Q: The target is the DNA polymerase beta domain protein region from Fusobacteriaceae.

Target sequence: MINLRKINLLRDKLQILYNAERVYVFGSYAWGEPTEDSDLDILVISNKFKELSLGKRIAKATDILFDLDFPVDLVVETSEEFNLSKNTRGSLESYVDSKGVVLHG

Starting minibinder: QAEERAELLERLEALLDALERRAGAGEELTERQRDAFERRFAKYARRIARYIDEDDLENLRRRAEELARLLGGRSSRILRVVEELARQ

The predicted pose of the binder on its target:
Amino acid sequence: MINLRKINLLRDKLQILYNAERVYVFGSYAWGEPTEDSDLDILVISNKFKELSLGKRIAKATDILFDLDFPVDLVVETSEEFNLSKNTRGSLESYVDSKGVVLHG
Amino acid sequence: QAEERAELLERLEALLDALERRAGAGEELTERQRDAFERRFAKYARRIARYIDEDDLENLRRRAEELARLLGGRSSRILRVVEELARQ
Repeated sequence: MINLRKINLLRDKLQILYNAERVYVFGSYAWGEPTEDSDLDILVISNKFKELSLGKRIAKATDILFDLDFPVDLVVETSEEFNLSKNTRGSLESYVDSKGVVLHG
Repeated sequence: QAEERAELLERLEALLDALERRAGAGEELTERQRDAFERRFAKYARRIARYIDEDDLENLRRRAEELARLLGGRSSRILRVVEELARQ
């Protein structure tokens, strides 16, 4: 089971890697009923790699995620992308903005 | 849909790149780390299954076969996942 110490360590590594403006937990760990098989869902707001495709931005974290012994699903968005998308009713970003757990920022 | 396919393929390729790099350096993952990695790989593979084209699938299969050979069967779950993807 993922504990808070492991989550905070991951947050610190992602913050450094991405020079992150904000890091959220979302999904079952934020507003649901996580199981042992549930991914920890993380959204990072960062402009550091904005010139890269979405997959390549996420790929920057591959070694960090590779070293974990628990499953993580990572989303990386720029400030502009997050702010535009959160205005769409029913979007992931609107739920993250209203119900997400802020780990950094 | 083309953007989603590209993102998922990039995630899969990055996982294989990292595993290949670590295998080449002689690094070993713990069983729990390997489990988490393989579950992540399988998750993306299931999501890309309806989008992946034949050329990309063949490339993933070739890389998975090479890893299985290099690691003496320790990456057999990854090869099995790719083979299941091919049967869709």

All structures and binding effects discussed here are predicted by computation rather than measured in a laboratory.

How does the binder swap A18Y fare?

A: It ranks worse than the starting design, which remains the current lead. A18, in the binder's first helix, rests against target F66. With tyrosine there is no reliable model of the complex, so crowding by the large ring is only a possible explanation.

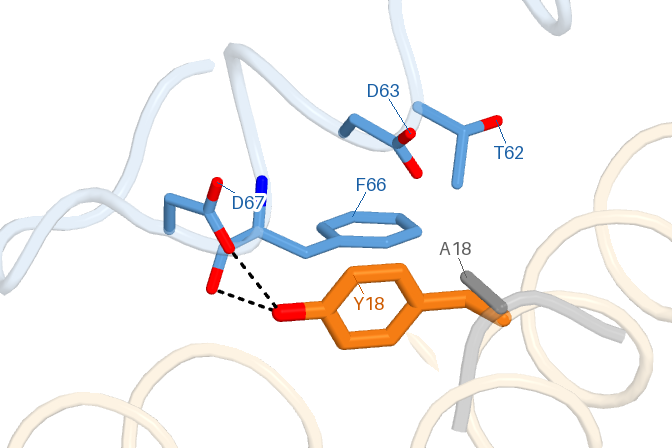
A18Y is shown near target T62, D63, F66 and D67, with the old side chain gray, the new one orange and target residues blue. Only one of the repeated predictions is pictured each time, with dashes for its possible hydrogen bonds; some don't hold up in repeat predictions, and the text doesn't count them.

Q: What about A18V together with L29I?

A: This candidate outperforms the start in silico and becomes the current lead, carrying both swaps forward. Where alanine meets only target F66, V18 also reaches T62 and D63, suggesting a snugger fit. Binder loop position 29 touches F66 as either leucine or isoleucine, while binder Q33 loses its packing against target D67 and D69. This comparison alone cannot divide the credit.

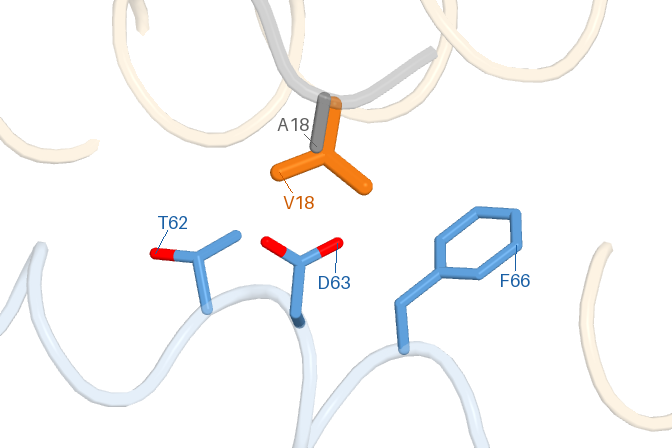
A18V is shown with target T62, D63 and F66.

Q: What happens with V18A, keeping I29?

A: The ranking is worse. Alanine only grazes target T62, D63 and F66, and binder R11 loses contact with target I58. This isolates a benefit of valine, whose extra methyl groups probably fill space that alanine leaves empty.

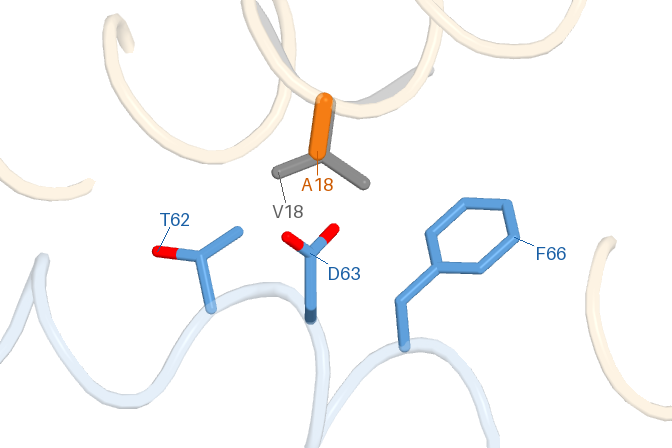
V18A appears beside target T62, D63 and F66.

Q: How does E58R in the binder's third helix compare?

A: It ranks about level with the current lead and is not kept. Neither side chain has a lasting contact with the target, which may be why reversing the charge matters so little. Binder R40 gains a hydrogen bond to the backbone of target V72, without evident benefit.

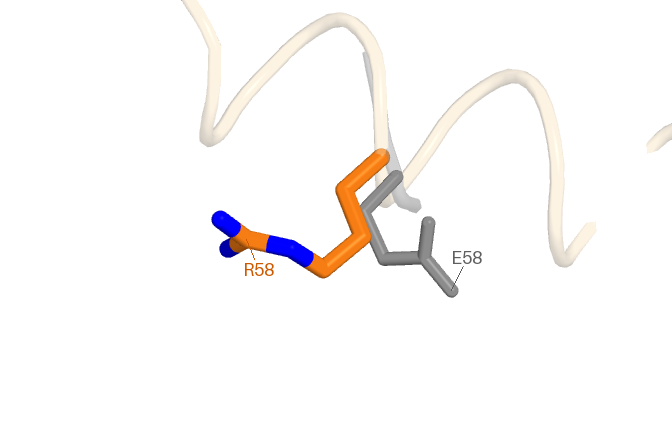
E58R is shown with no target residue near enough to draw.

Q: And Y51L in the second helix?

A: The ranking is essentially unchanged, so Y51 stays. Neither the aromatic ring nor the smaller leucine engages the target consistently, which fits a position contributing little to the interface.

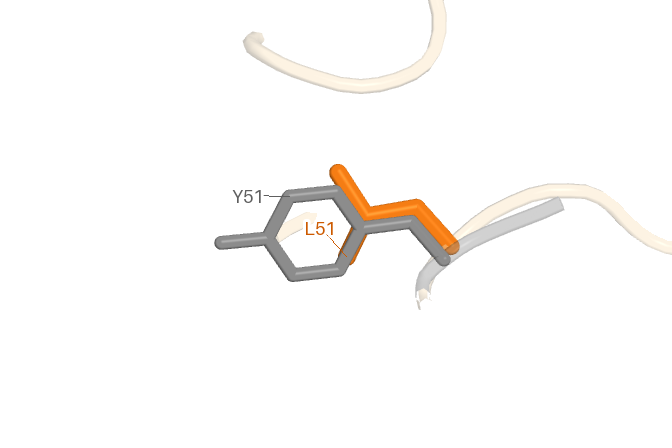
Y51L is shown without target residues, as none lies close enough.

Q: What does K43A do in that same helix?

A: It underperforms the current lead in silico. The positive lysine forms salt bridges with target D39 and D73, and alanine reaches neither. Binder R11 also loses its hydrogen bond to the backbone of target L74. Binder R39 gains one to the backbone of target D37, but that apparently cannot replace the charge pairing.

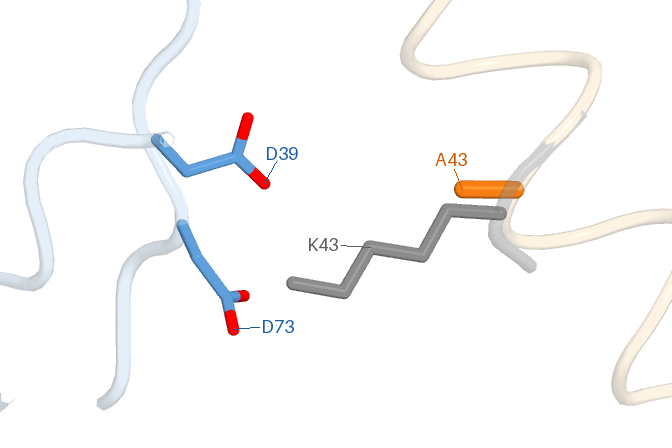
K43A is shown with target D39 and D73.

Q: How about Q33Y, also in the second helix?

A: This candidate ranks worse. Glutamine makes a hydrogen bond to the backbone of target D67, whereas tyrosine lies against D67, L68 and D69 without that bond. A bulky ring seems a poor trade for a polar amide along this acidic stretch.

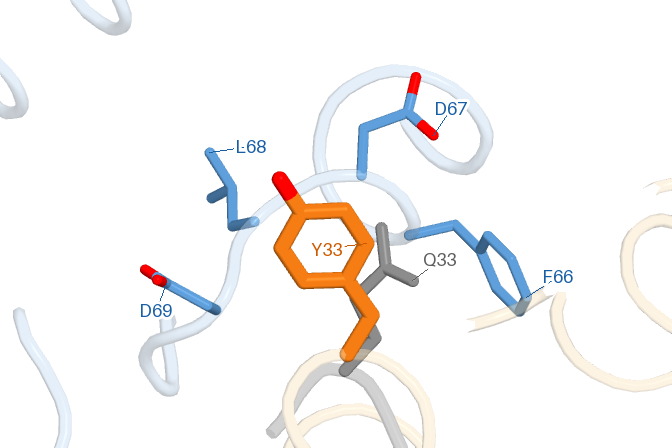
Q33Y appears alongside target F66, D67, L68 and D69.

Q: What comes of pairing E10A with I29F?

A: The pair underperforms in silico. E10, in the binder's first helix, hydrogen-bonds to target S53 and the backbone of G55 and K56. Alanine keeps only a packing contact with G55, while binder F29 still touches target F66. The lost hydrogen bonds are a plausible cause, though the larger loop residue could contribute.

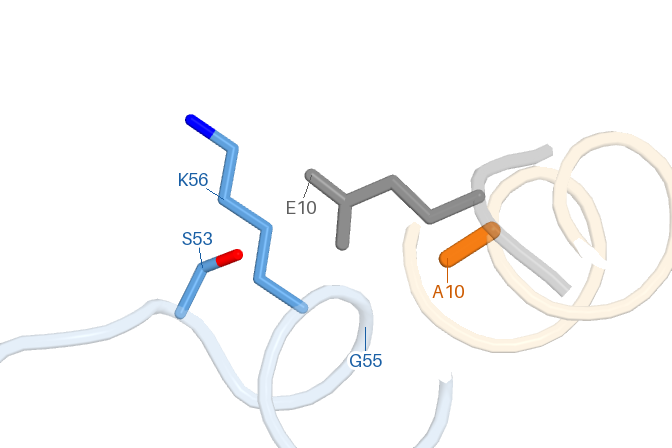
E10A is shown with target S53, G55 and K56.

Q: Where does V18I land?

A: It ranks worse than the current lead. Isoleucine touches target T62, D63 and F66 just as valine does, so the contacts do not explain the result. Its extra carbon may simply fit less comfortably.

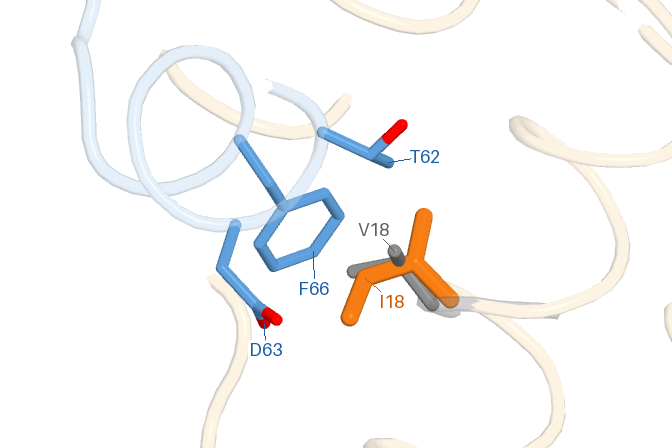
V18I is drawn next to target T62, D63 and F66.

Q: And R22K in the first helix?

A: Lysine underperforms arginine in silico. R22 lies against target F66 and forms salt bridges with D63 and D67. K22 retains the F66 and D67 contacts but loses D63. Arginine's broad guanidinium group probably spans these acids in a way that lysine's compact amine cannot, despite the shared charge.

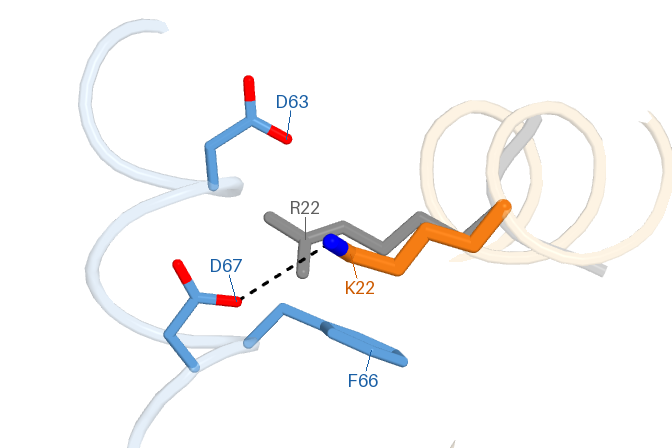
R22K is shown with target D63, F66 and D67.

Q: How does a candidate with L12K and R40V do?

A: It ranks far worse. In the current lead, L12 in the first helix has no persistent target contact, and R40 in the second rests against target L65. The candidate cannot be placed on the target with confidence. Lysine might disturb the binder's own packing, or the short, branched valine might suit its helical site poorly, but their effects cannot be separated.

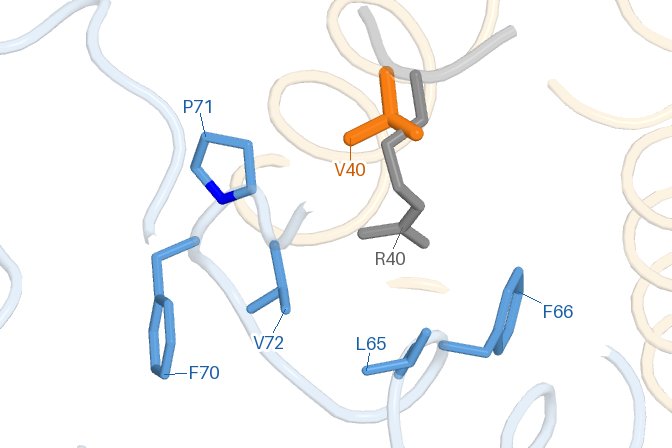
R40V appears with target L65, F66, F70, P71 and V72.

Q: What about R21E plus R22H?

A: This combination underperforms by a wide margin in silico. Both binder arginines pair with target D63, and R22 also pairs with D67. The new binding geometry is uncertain, but putting an acid and a mostly neutral histidine opposite these aspartates would be expected to remove attraction and add repulsion.

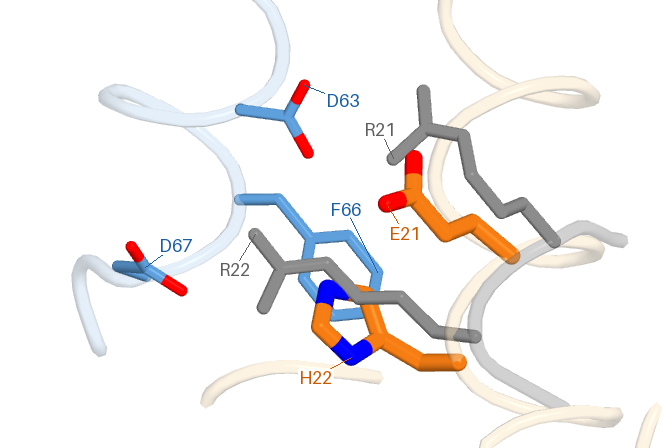
R21E and R22H are laid onto the earlier design's pose, beside target D63, F66 and D67.

Q: What is the result for V18N with Y44E?

A: Together they rank worse. N18 hydrogen-bonds to target T62 and D63 but gives up valine's contact with F66. In the second helix, Y44 hydrogen-bonds to target D73, whereas E44 puts a negative charge beside that acid. Binder R47 gains a salt bridge to D73, but binder E10 and R11 lose their bonds to the backbone of target K56 and L74, respectively. Either poorer packing or repulsion could be responsible.

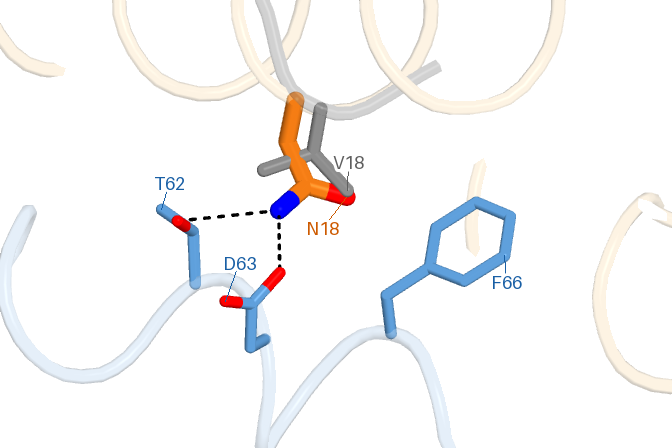
V18N is shown beside target T62, D63 and F66.

Q: And R22K combined with R40W?

A: The ranking is far worse. No trustworthy arrangement emerges to show what replaces R22's contacts with target D63, F66 and D67, or R40's with L65. R22K alone costs less, suggesting that tryptophan adds a penalty in this pairing, perhaps through its rigid bulk.

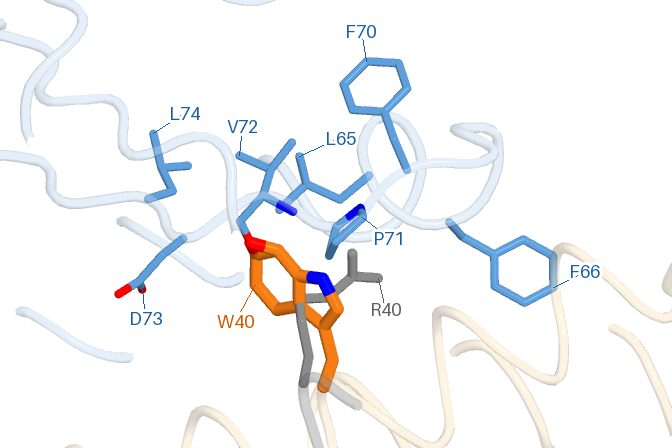
R40W is drawn with target L65, F66, F70, P71, V72, D73 and L74.

Q: How does V18E fare?

A: It underperforms heavily in silico. Glutamate still touches target T62, D63 and F66, but binder R21 loses its salt bridge to D63. A carboxylate pressed against an aspartate and an aromatic ring probably pays for both charge repulsion and lost hydration.

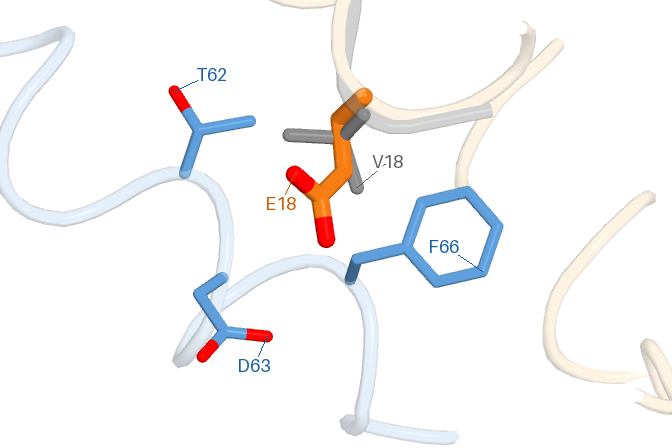
V18E appears with target T62, D63 and F66.

Q: What does E10K do?

A: This swap ranks far worse, and its placement on the target is unresolved. E10 bonds to target S53 and the backbone of G55 and K56, at the start of a target helix. Exposed backbone NH groups at such sites generally favor a negative hydrogen-bond acceptor. Neither alanine nor lysine can play that role, and lysine may also be repelled by target K56.

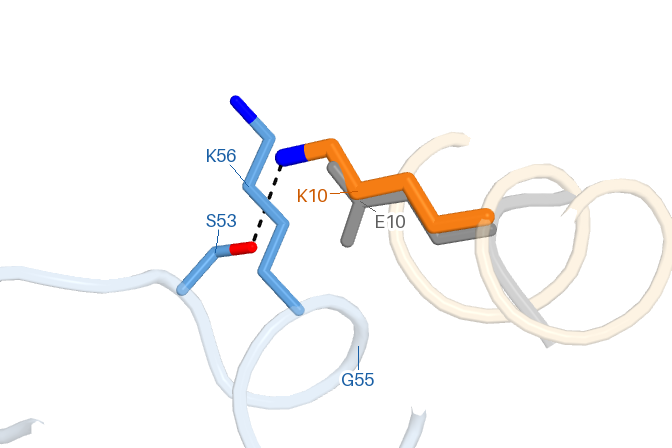
E10K is drawn beside target S53, G55 and K56.

Q: How about R40M?

A: It outperforms the current lead by a large margin in silico and takes its place. Arginine rests against target L65, whereas methionine meets P71. Binder Q33 gains contacts with target F66 and D69, and binder F37 with target T62. A flexible, nonpolar chain may suit this hydrophobic patch and let the helix settle against it. Shape could matter too, since the valine and tryptophan candidates fare poorly, though each carries another swap.

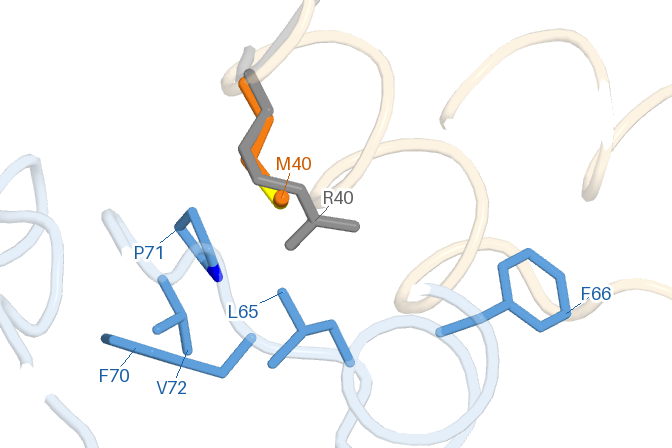
R40M is shown with target L65, F66, F70, P71 and V72.

Q: Which design ranks best overall?

A: The one carrying A18V, L29I and R40M. It ranks far better than the start, and its interface is predicted with confidence.

Final sequence: QAEERAELLERLEALLDVLERRAGAGEEITERQRDAFERMFAKYARRIARYIDEDDLENLRRRAEELARLLGGRSSRILRVVEELARQ

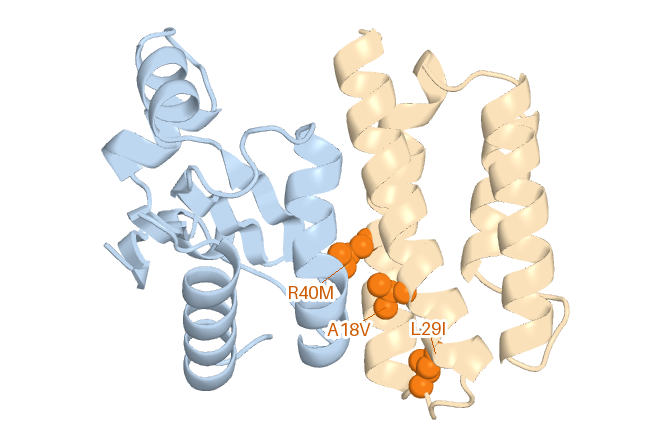
The whole final complex is shown with the target pale blue, the binder pale orange and the side chains that differ from the start as orange spheres.

Q: What does this target want from a binder?

A: The predictions favor a closely fitted nonpolar center. Binder V18, L19, I29 and F37 gather around target F66, while M40 meets target P71. Valine at 18 and methionine at 40 have the clearest support, whereas the separate value of I29 is unknown.

Around that center, they favor positive binder side chains facing target acids: R21 at D63, R22 at D63 and D67, and K43 at D39 and D73. They also favor glutamate at binder position 10, beside the target helix start, and glutamine over tyrosine at 33. Binder R11 and Y44 engage target D73 in the model, though neither is changed alone.

The predictions argue against shrinking, enlarging or acidifying V18, reversing E10's charge, or trimming the salt bridges of R22 and K43. Away from the interface, the swaps at binder positions 51 and 58 make little difference.